# Binder mutants against a DUF4327 protein

The target is a DUF4327 domain-containing protein from Nostocales.

Target sequence: MSSKQQVIHPMVKLQRNVHSLVESKIIKPTDSIWKIALLFGNDWQHWKKDLLDYGFSMQDPVSELLSVEAWDEE

Starting binder sequence: MLLKNDPNMSPRETIAAILRGVMRDPDVFLRNAREFVPISRREWRRWKRALLRAKSPGEALRVVQEVLAVVEERMRAAQ

Predicted structure:
């Protein structure tokens, strides 16, 4: 009966964390997405699956991930 | 598990939390790195020890940056 969710989209959470990495100069916007894999521990396999399902490649630049303005869930 | 995102955390605090996660379980970090390039047993042990001995997120970051540079170079060399 209570609301099931009132949280931001999980992919938006990923984007915010990646934005923090770029702002802190730990990674560059031109770096490949695989670089975030090494920083997200056990969550990486989940993120990798979601990214691949959304059509990203591990070699795509981080800037491409950061440019997405809306995420659809199916 | 998805990364936690606390609206009261600054970007610097967020990065520190990520690095503490790596320090907590370096085998997972190194396994993720090995997904992309070979990592020798000697390298694995050296980096794991360095991450476990790190006293701060800043110390851990230096080790992480070293590993990232090695992975990047090996991926480039394989092209």
């Amino acid at each position: 009966m209570s609301s099931k969710q009132q949280v931001i989209h999980p992919m938006v959470k990923l984007q915010r964390n990646v934005h923090s990495l770029v702002e802190s100069k730990i990674i560059k916007p031109t770096d490949s997405i695989w670089k975030i894999a090494l920083l997200f521990g056990n969550d990486w396999q989940h993120w990798k699956k979601d990214l691949l399902d959304y059509g990203f490649s591990m070699q795509d630049p981080v800037s491409e991930l950061l440019s997405v303005e809306a995420w659809d869930e199916e | 598990m998805l990364l936690k995102n606390d609206p009261n955390m600054s970007p610097r605090e967020t990065i520190a939390a990520i690095l503490r996660g790596v320090m907590r379980d370096p085998d997972v970090f190194l396994r993720n790195a090995r997904e992309f390039v070979p990592i020798s047993r000697r390298e694995w042990r050296r980096w794991k020890r360095a991450l476990l001995r790190a006293k701060s997120p800043g110390e851990a970051l230096r080790v992480v940056q070293e590993v990232l540079a090695v992975v990047e170079e090996r991926m480039r060399a394989a092209q």

All structures and outcomes here come from comparing computed predictions, not from measurements.

## 1. E35K

Problem: Binder E35, in helix 2, hydrogen-bonds to target W44 and Q45 and forms a salt bridge with target K48. True or false: compared with the starting template, E35K changes predicted binding very little.

Solution: False; predicted binding deteriorates, and the template stays. The lysine loses these bonds and only grazes target Q45. Its positive charge probably sits poorly near target K48.

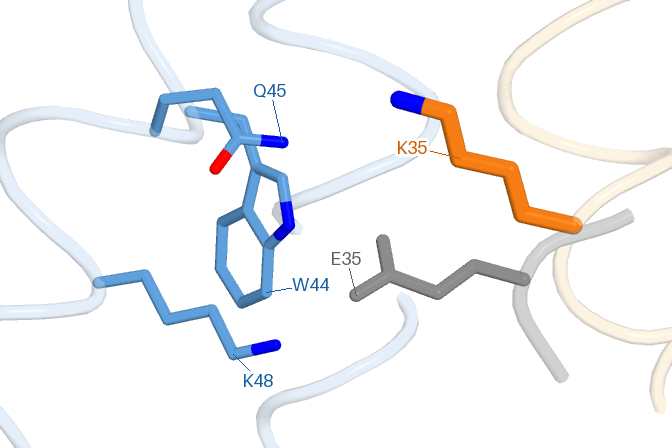
Binder E35K with target W44, Q45 and K48, showing the old side chain in gray, the new in orange and target residues in blue. Throughout, dashed lines are the polar contacts of just the one model drawn; the text counts only contacts that most of the models share.

## 2. K4V and I15A

Problem: Binder loop residue K4 has no steady partner, while I15 in helix 1 rests against target S20, L21 and I26. Will K4V with I15A let the binder engage the target more strongly?

Solution: Yes, more strongly in the prediction, and this mutant becomes the template. Binder V4 and P11 gain backbone hydrogen bonds to target N17 and S24 respectively, although binder M1 loses its bond to target D43. The alanine makes only light contact and may let helix 1 settle closer, but neither replacement is tested alone.

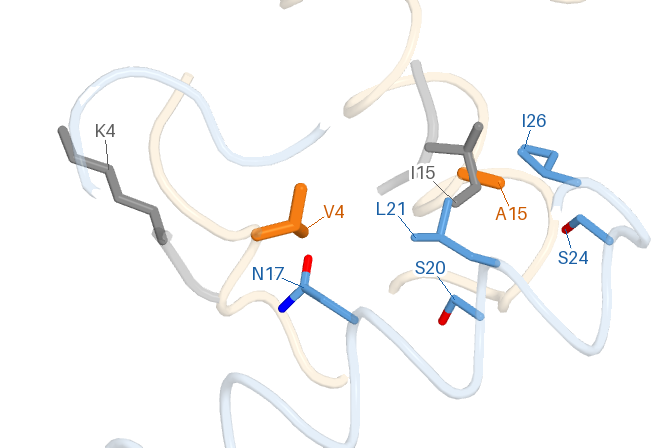
Binder I15A and K4V with target N17, S20, L21, S24 and I26.

## 3. N5F and A15M

Problem: Binder loop residue N5 lies against target K13, and A15 in helix 1 skims target S20, L21, S24 and I26. Assess whether the N5F/A15M mutant is likely to gain or lose affinity.

Solution: It is predicted to lose a great deal and is set aside. The phenylalanine still meets target K13 and the methionine presses on target L21, S24 and I26, but binder L3 loses target K13, L14 and W47. Added bulk at either site may displace the binder's opening loop.

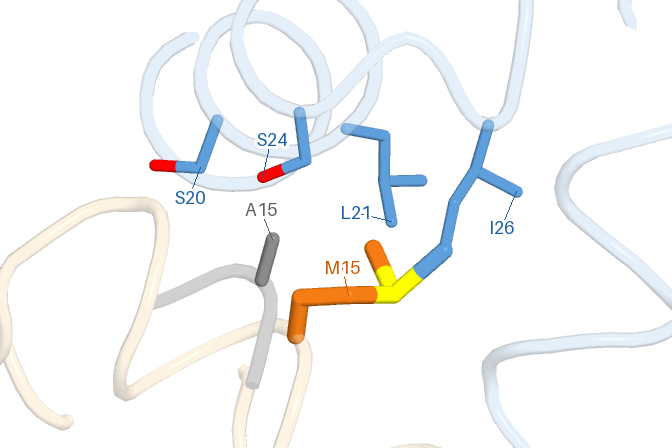
Binder A15M with target S20, L21, S24 and I26.

## 4. T14V and R31V

Problem: Binder T14 in helix 1 contacts target N17 and S20, and R31 in helix 2 brushes target N42. Say whether the T14V/R31V mutant gains or loses affinity.

Solution: Neither; predicted affinity is about the same, and the template stays. Binder V14 keeps the threonine's partners, while V31 has no steady one. The threonine hydroxyl and the arginine's light contact seem to contribute little.

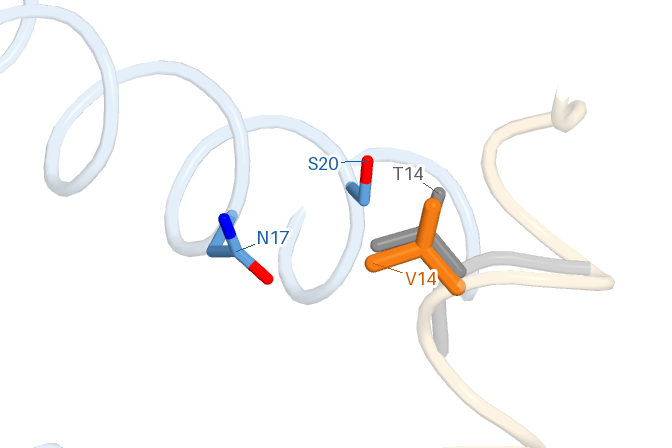
Binder T14V with target N17 and S20.

## 5. M75V

Problem: Binder M75, in helix 4, leans on target W34. True or false: compared with the template, M75V changes predicted binding very little.

Solution: False; predicted binding weakens, so methionine stays. The valine makes no lasting contact with the target. Although also hydrophobic, it is probably too short to reach the tryptophan ring.

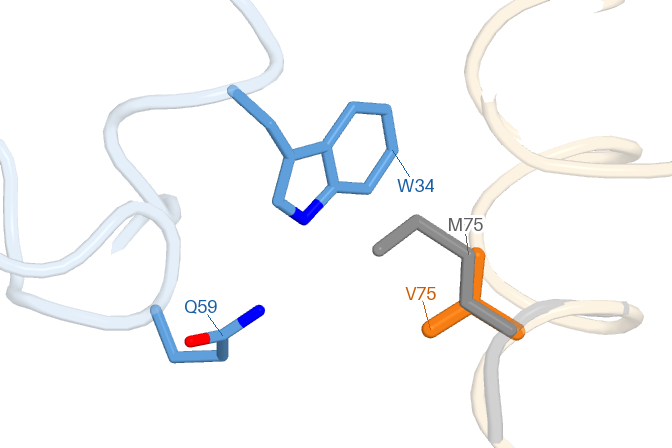
Binder M75V with target W34 and Q59.

## 6. F36W and V71T

Problem: Binder F36 in helix 2 sits among target W34, A37, L38 and W44, and V71 in helix 4 also meets target W34. Will F36W with V71T strengthen engagement?

Solution: No, modelled binding is weaker, and neither is kept. Both new residues touch target W34, but binder W36 trades its other partners for target M58, and binder N32 and E35 lose target W44. The larger ring may fit badly, or threonine may be too polar here.

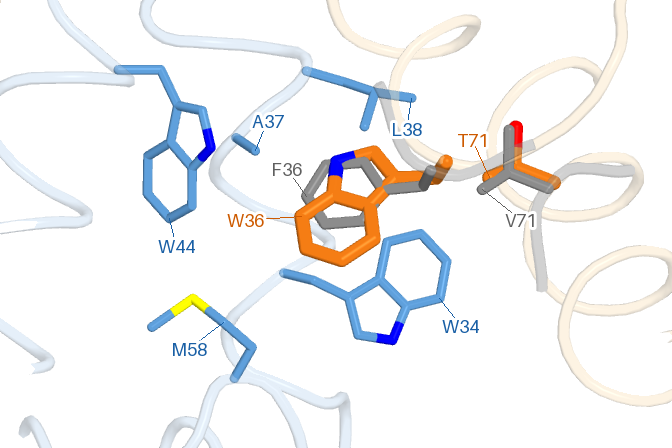
Binder F36W and V71T with target W34, A37, L38, W44 and M58.

## 7. V4L and L61W

Problem: Binder loop residue V4 makes a backbone hydrogen bond to target N17, and L61 in helix 4 contacts target I26. Assess whether the V4L/L61W mutant is likely to gain or lose affinity.

Solution: A loss is predicted, so the template stands. Binder L4 lacks the hydrogen bond and only brushes target K13 and N17, while W61 still meets target I26. Binder I18 also loses target N17, suggesting that one or both larger side chains disturb the fit there.

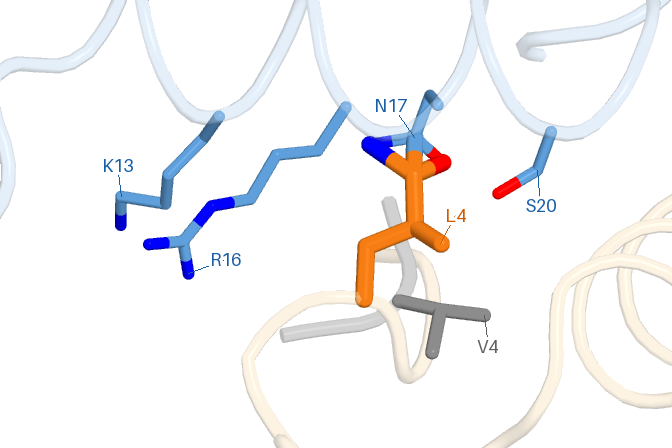
Binder V4L with target K13, R16, N17 and S20.

## 8. E72L

Problem: Binder E72, in helix 4, lies against target W34 and forms a salt bridge with target K35. Tell me whether the E72L mutant gains or loses affinity.

Solution: It loses heavily in predicted affinity, and glutamate stays. Leucine preserves contact with target W34 but cannot pair with target K35, and binder N32 slips from target W44. The charge pair is probably the glutamate's main contribution.

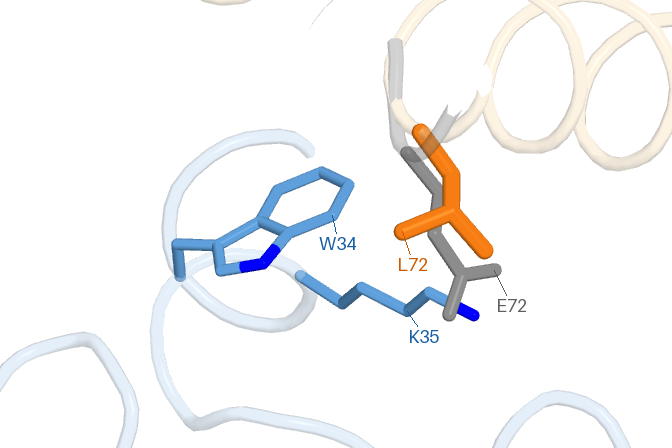
Binder E72L with target W34 and K35.

## 9. R12T and V64N

Problem: Binder R12 in helix 1 and V64 in helix 4 just reach target S24 and L39 respectively. True or false: R12T with V64N changes the template's predicted binding very little.

Solution: False; predicted binding deteriorates, and both are dropped. The threonine remains marginal, while the asparagine hydrogen-bonds to the backbone of target L38, a residue that binder F36 no longer touches. The new bond may not repay the cost of placing a polar group beside leucines, though the replacements are not separated.

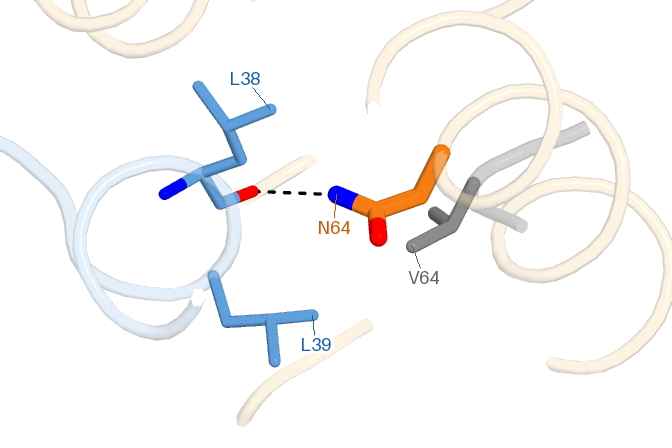
Binder V64N with target L38 and L39.

## 10. L3N and F36T

Problem: Binder loop residue L3 nestles among target K13, L14, N17, F40 and W47, and F36 in helix 2 among target W34, A37, L38 and W44. Will L3N with F36T let the binder hold on more strongly?

Solution: No, far less strongly in the prediction, and the template stays. Neither new residue keeps a steady contact, and binder V4 and E35 lose hydrogen bonds to target N17 and W44 respectively. Small polar side chains probably cannot fill these largely hydrophobic sites, although each one's share of the loss is unknown.

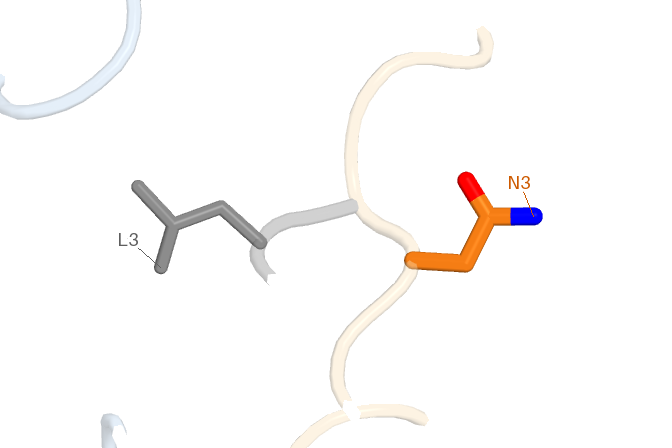
Binder L3N, with the old binder laid onto the new pose and no target residue near enough to draw.

## 11. F29Y and N32M

Problem: In binder helix 2, F29 contacts target L38, while N32 touches target W44 and hydrogen-bonds to the backbone of target A37 and G41. Assess whether the F29Y/N32M mutant is likely to gain or lose affinity.

Solution: It is expected to lose affinity and is not kept. The tyrosine adds target L39, and the methionine meets target L38, G41 and W44 without the backbone bonds. Binder E35 also loses its bond to target W44. The missing hydrogen bonds plausibly outweigh the added contact, but tyrosine may contribute to the loss.

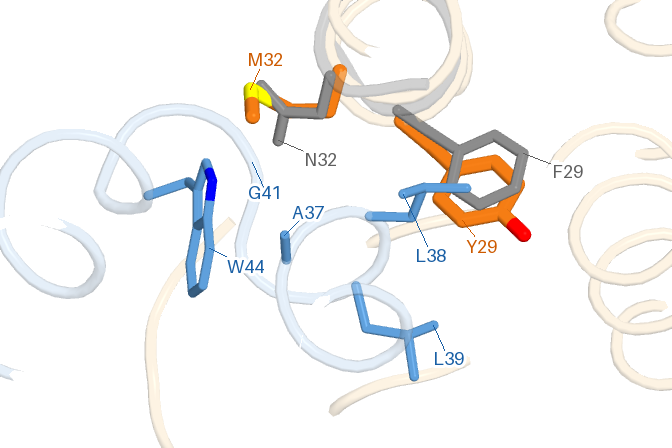
Binder N32M and F29Y with target A37, L38, L39, G41 and W44.

## 12. V28A

Problem: Binder V28, in helix 2, rests against target G41 and N42. Say whether the V28A mutant gains or loses affinity.

Solution: It gains predicted affinity and becomes the template. Alanine keeps only target G41, but binder V22 now reaches target L39, and binder N32 settles against target A37. A smaller side chain facing this target loop probably lets its neighbours approach more closely.

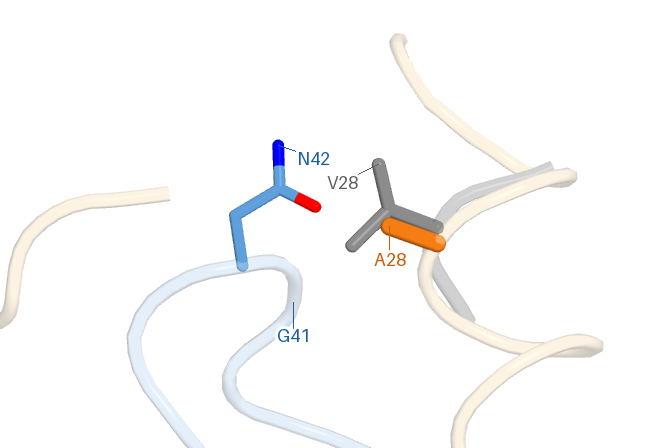
Binder V28A with target G41 and N42.

## 13. P11R and E72R

Problem: Binder P11 in helix 1 contacts target S20 and E23 and makes a backbone hydrogen bond to target S24. Binder E72 in helix 4 touches target W34 and pairs with target K35. True or false: P11R with E72R changes predicted binding very little.

Solution: False; predicted binding deteriorates sharply, and the template stands. Binder R11 gains a salt bridge to target E23 but loses the backbone bond, while R72 keeps only target W34. Losing the bridge to target K35 is a likely cause, as with E72L, though removing proline may also cost something.

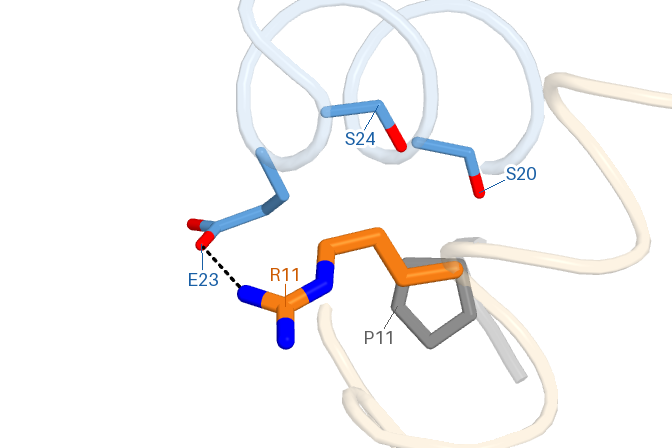
Binder P11R with target S20, E23 and S24.

## 14. F29M and L68M

Problem: Binder F29 in helix 2 contacts target L38, and L68 in helix 4 contacts target K35 and L38. Will F29M with L68M let the binder engage the target more strongly?

Solution: Yes, far more strongly in the prediction, and this is the new template. The methionines keep those partners and binder M68 adds target L39, although binder A33 and F36 lose target L38. Flexible hydrophobic chains may mould better around these leucines, but the gain cannot be assigned to either alone.

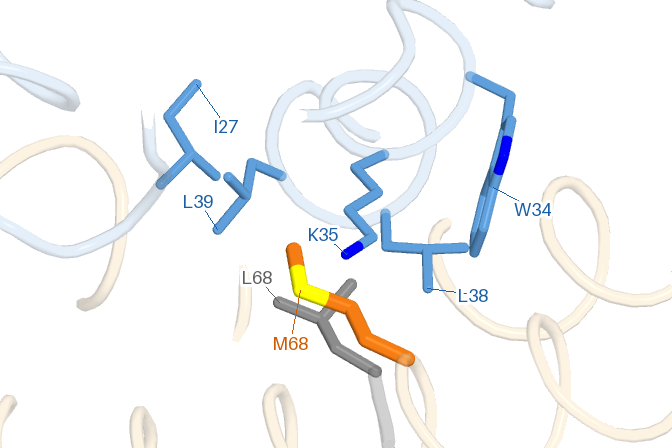
Binder L68M with target I27, W34, K35, L38 and L39.

## 15. T14S

Problem: Binder T14, in helix 1, sits against target S20. Assess whether the T14S mutant is likely to gain or lose affinity.

Solution: Likely neither; predicted affinity holds, and threonine stays. Serine only skims target S20, and binder L3 loses target L14. Together with the earlier valine mutant, this suggests that the position tolerates various small side chains.

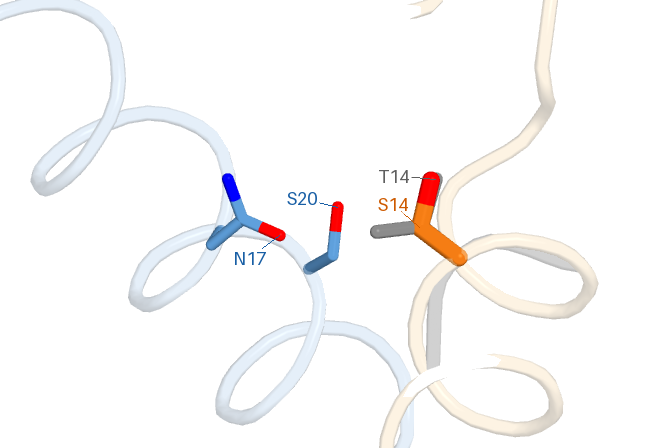
Binder T14S with target N17 and S20.

## 16. N5Q

Problem: Binder loop residue N5 lies against target K13. Tell me whether the N5Q mutant gains or loses affinity.

Solution: Neither; computed affinity is essentially unchanged, and the template stays. Glutamine keeps the contact and adds a hydrogen bond to target K13. Such a bond may bring little because water can satisfy the same groups.

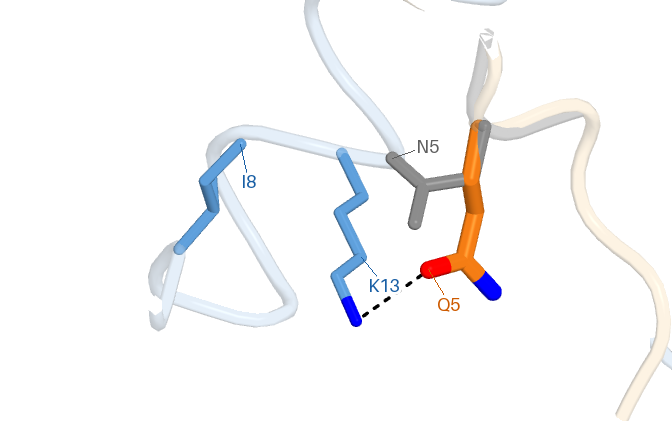
Binder N5Q with target I8 and K13.

## 17. R31H and N32I

Problem: In binder helix 2, R31 now hydrogen-bonds to target N42, while N32 bonds to the backbone of target A37 and G41 and rests on target A37 and W44. True or false: R31H with N32I changes predicted binding very little.

Solution: False; predicted binding falls steeply, and neither is kept. Histidine finds no steady partner, and isoleucine touches target A37, L38, G41 and W44 without hydrogen bonds. Binder E35 also loses its bridge to target K48. Because an earlier mutant tolerates losing R31, the asparagine's removal is the likelier cause, though it is not isolated.

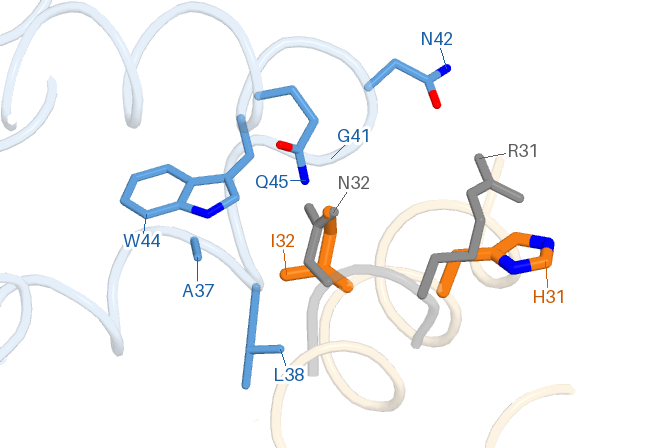
Binder N32I and R31H with target A37, L38, G41, N42, W44 and Q45.

## 18. A15S

Problem: Binder A15, in helix 1, lightly contacts target S20, L21, S24 and I26. Will A15S let the binder engage the target more strongly?

Solution: No, about as strongly in the prediction, so alanine stays. Serine hydrogen-bonds to target S24 and the backbone of target S20. It seems small enough to fit, but its bonds may merely offset the cost of taking its hydroxyl out of water.

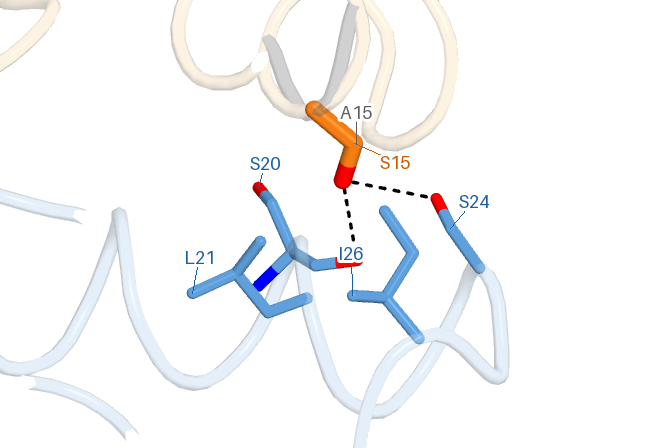
Binder A15S with target S20, L21, S24 and I26.

## 19. M29S and V67F

Problem: Binder M29 in helix 2 rests on target L38, which V67 in helix 4 just reaches. Assess whether the M29S/V67F mutant is likely to gain or lose affinity.

Solution: It is predicted to lose affinity, and the template stands. Both new residues contact target L38, the serine bonds to its backbone, and binder Q65 bonds to the backbone of target I26. These added contacts do not explain the loss.

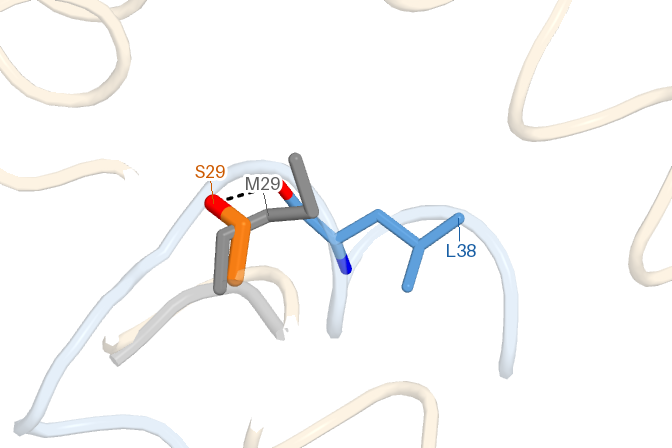
Binder M29S with target L38.

## The best design and what the target wants

The best design is mutant 14, which carries K4V, I15A, V28A, F29M and L68M. Its interface is modelled with confidence, and it is predicted to bind far better than the start.

Final binder sequence: MLLVNDPNMSPRETAAAILRGVMRDPDAMLRNAREFVPISRREWRRWKRALLRAKSPGEALRVVQEVMAVVEERMRAAQ

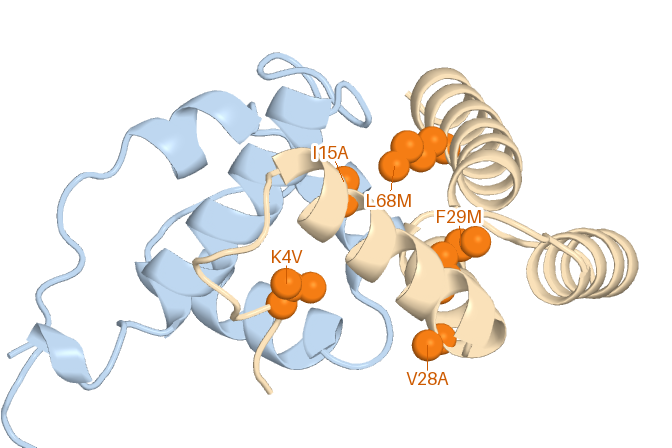
The final complex, with the target in pale blue, the binder in pale orange and side chains that differ from the start as orange spheres.

The predictions favor hydrophobic cover for target W34, L38 and L39. Binder F36, V71 and the long M75 surround the tryptophan, and methionines at binder positions 29 and 68, tested together, suit the leucines. Binder L3 appears to anchor the opening loop near target L14, F40 and W47, with V4 bonding through the backbone to target N17.

They also favor specific polar partners: glutamates at binder positions 72 and 35 for target K35 and K48, and probably asparagine at 32 for the backbone of target A37 and G41. Small side chains are preferred at binder position 28 and apparently at 15, while positions 14 and 31 seem more tolerant.

The changes to avoid, by these predictions, are removing or reversing those negative charges, shortening binder M75, and probably making L3 and F36 small and polar, making N32 hydrophobic or adding bulk at position 15. An extra hydrogen bond alone, as with N5Q or A15S, brings no clear predicted gain.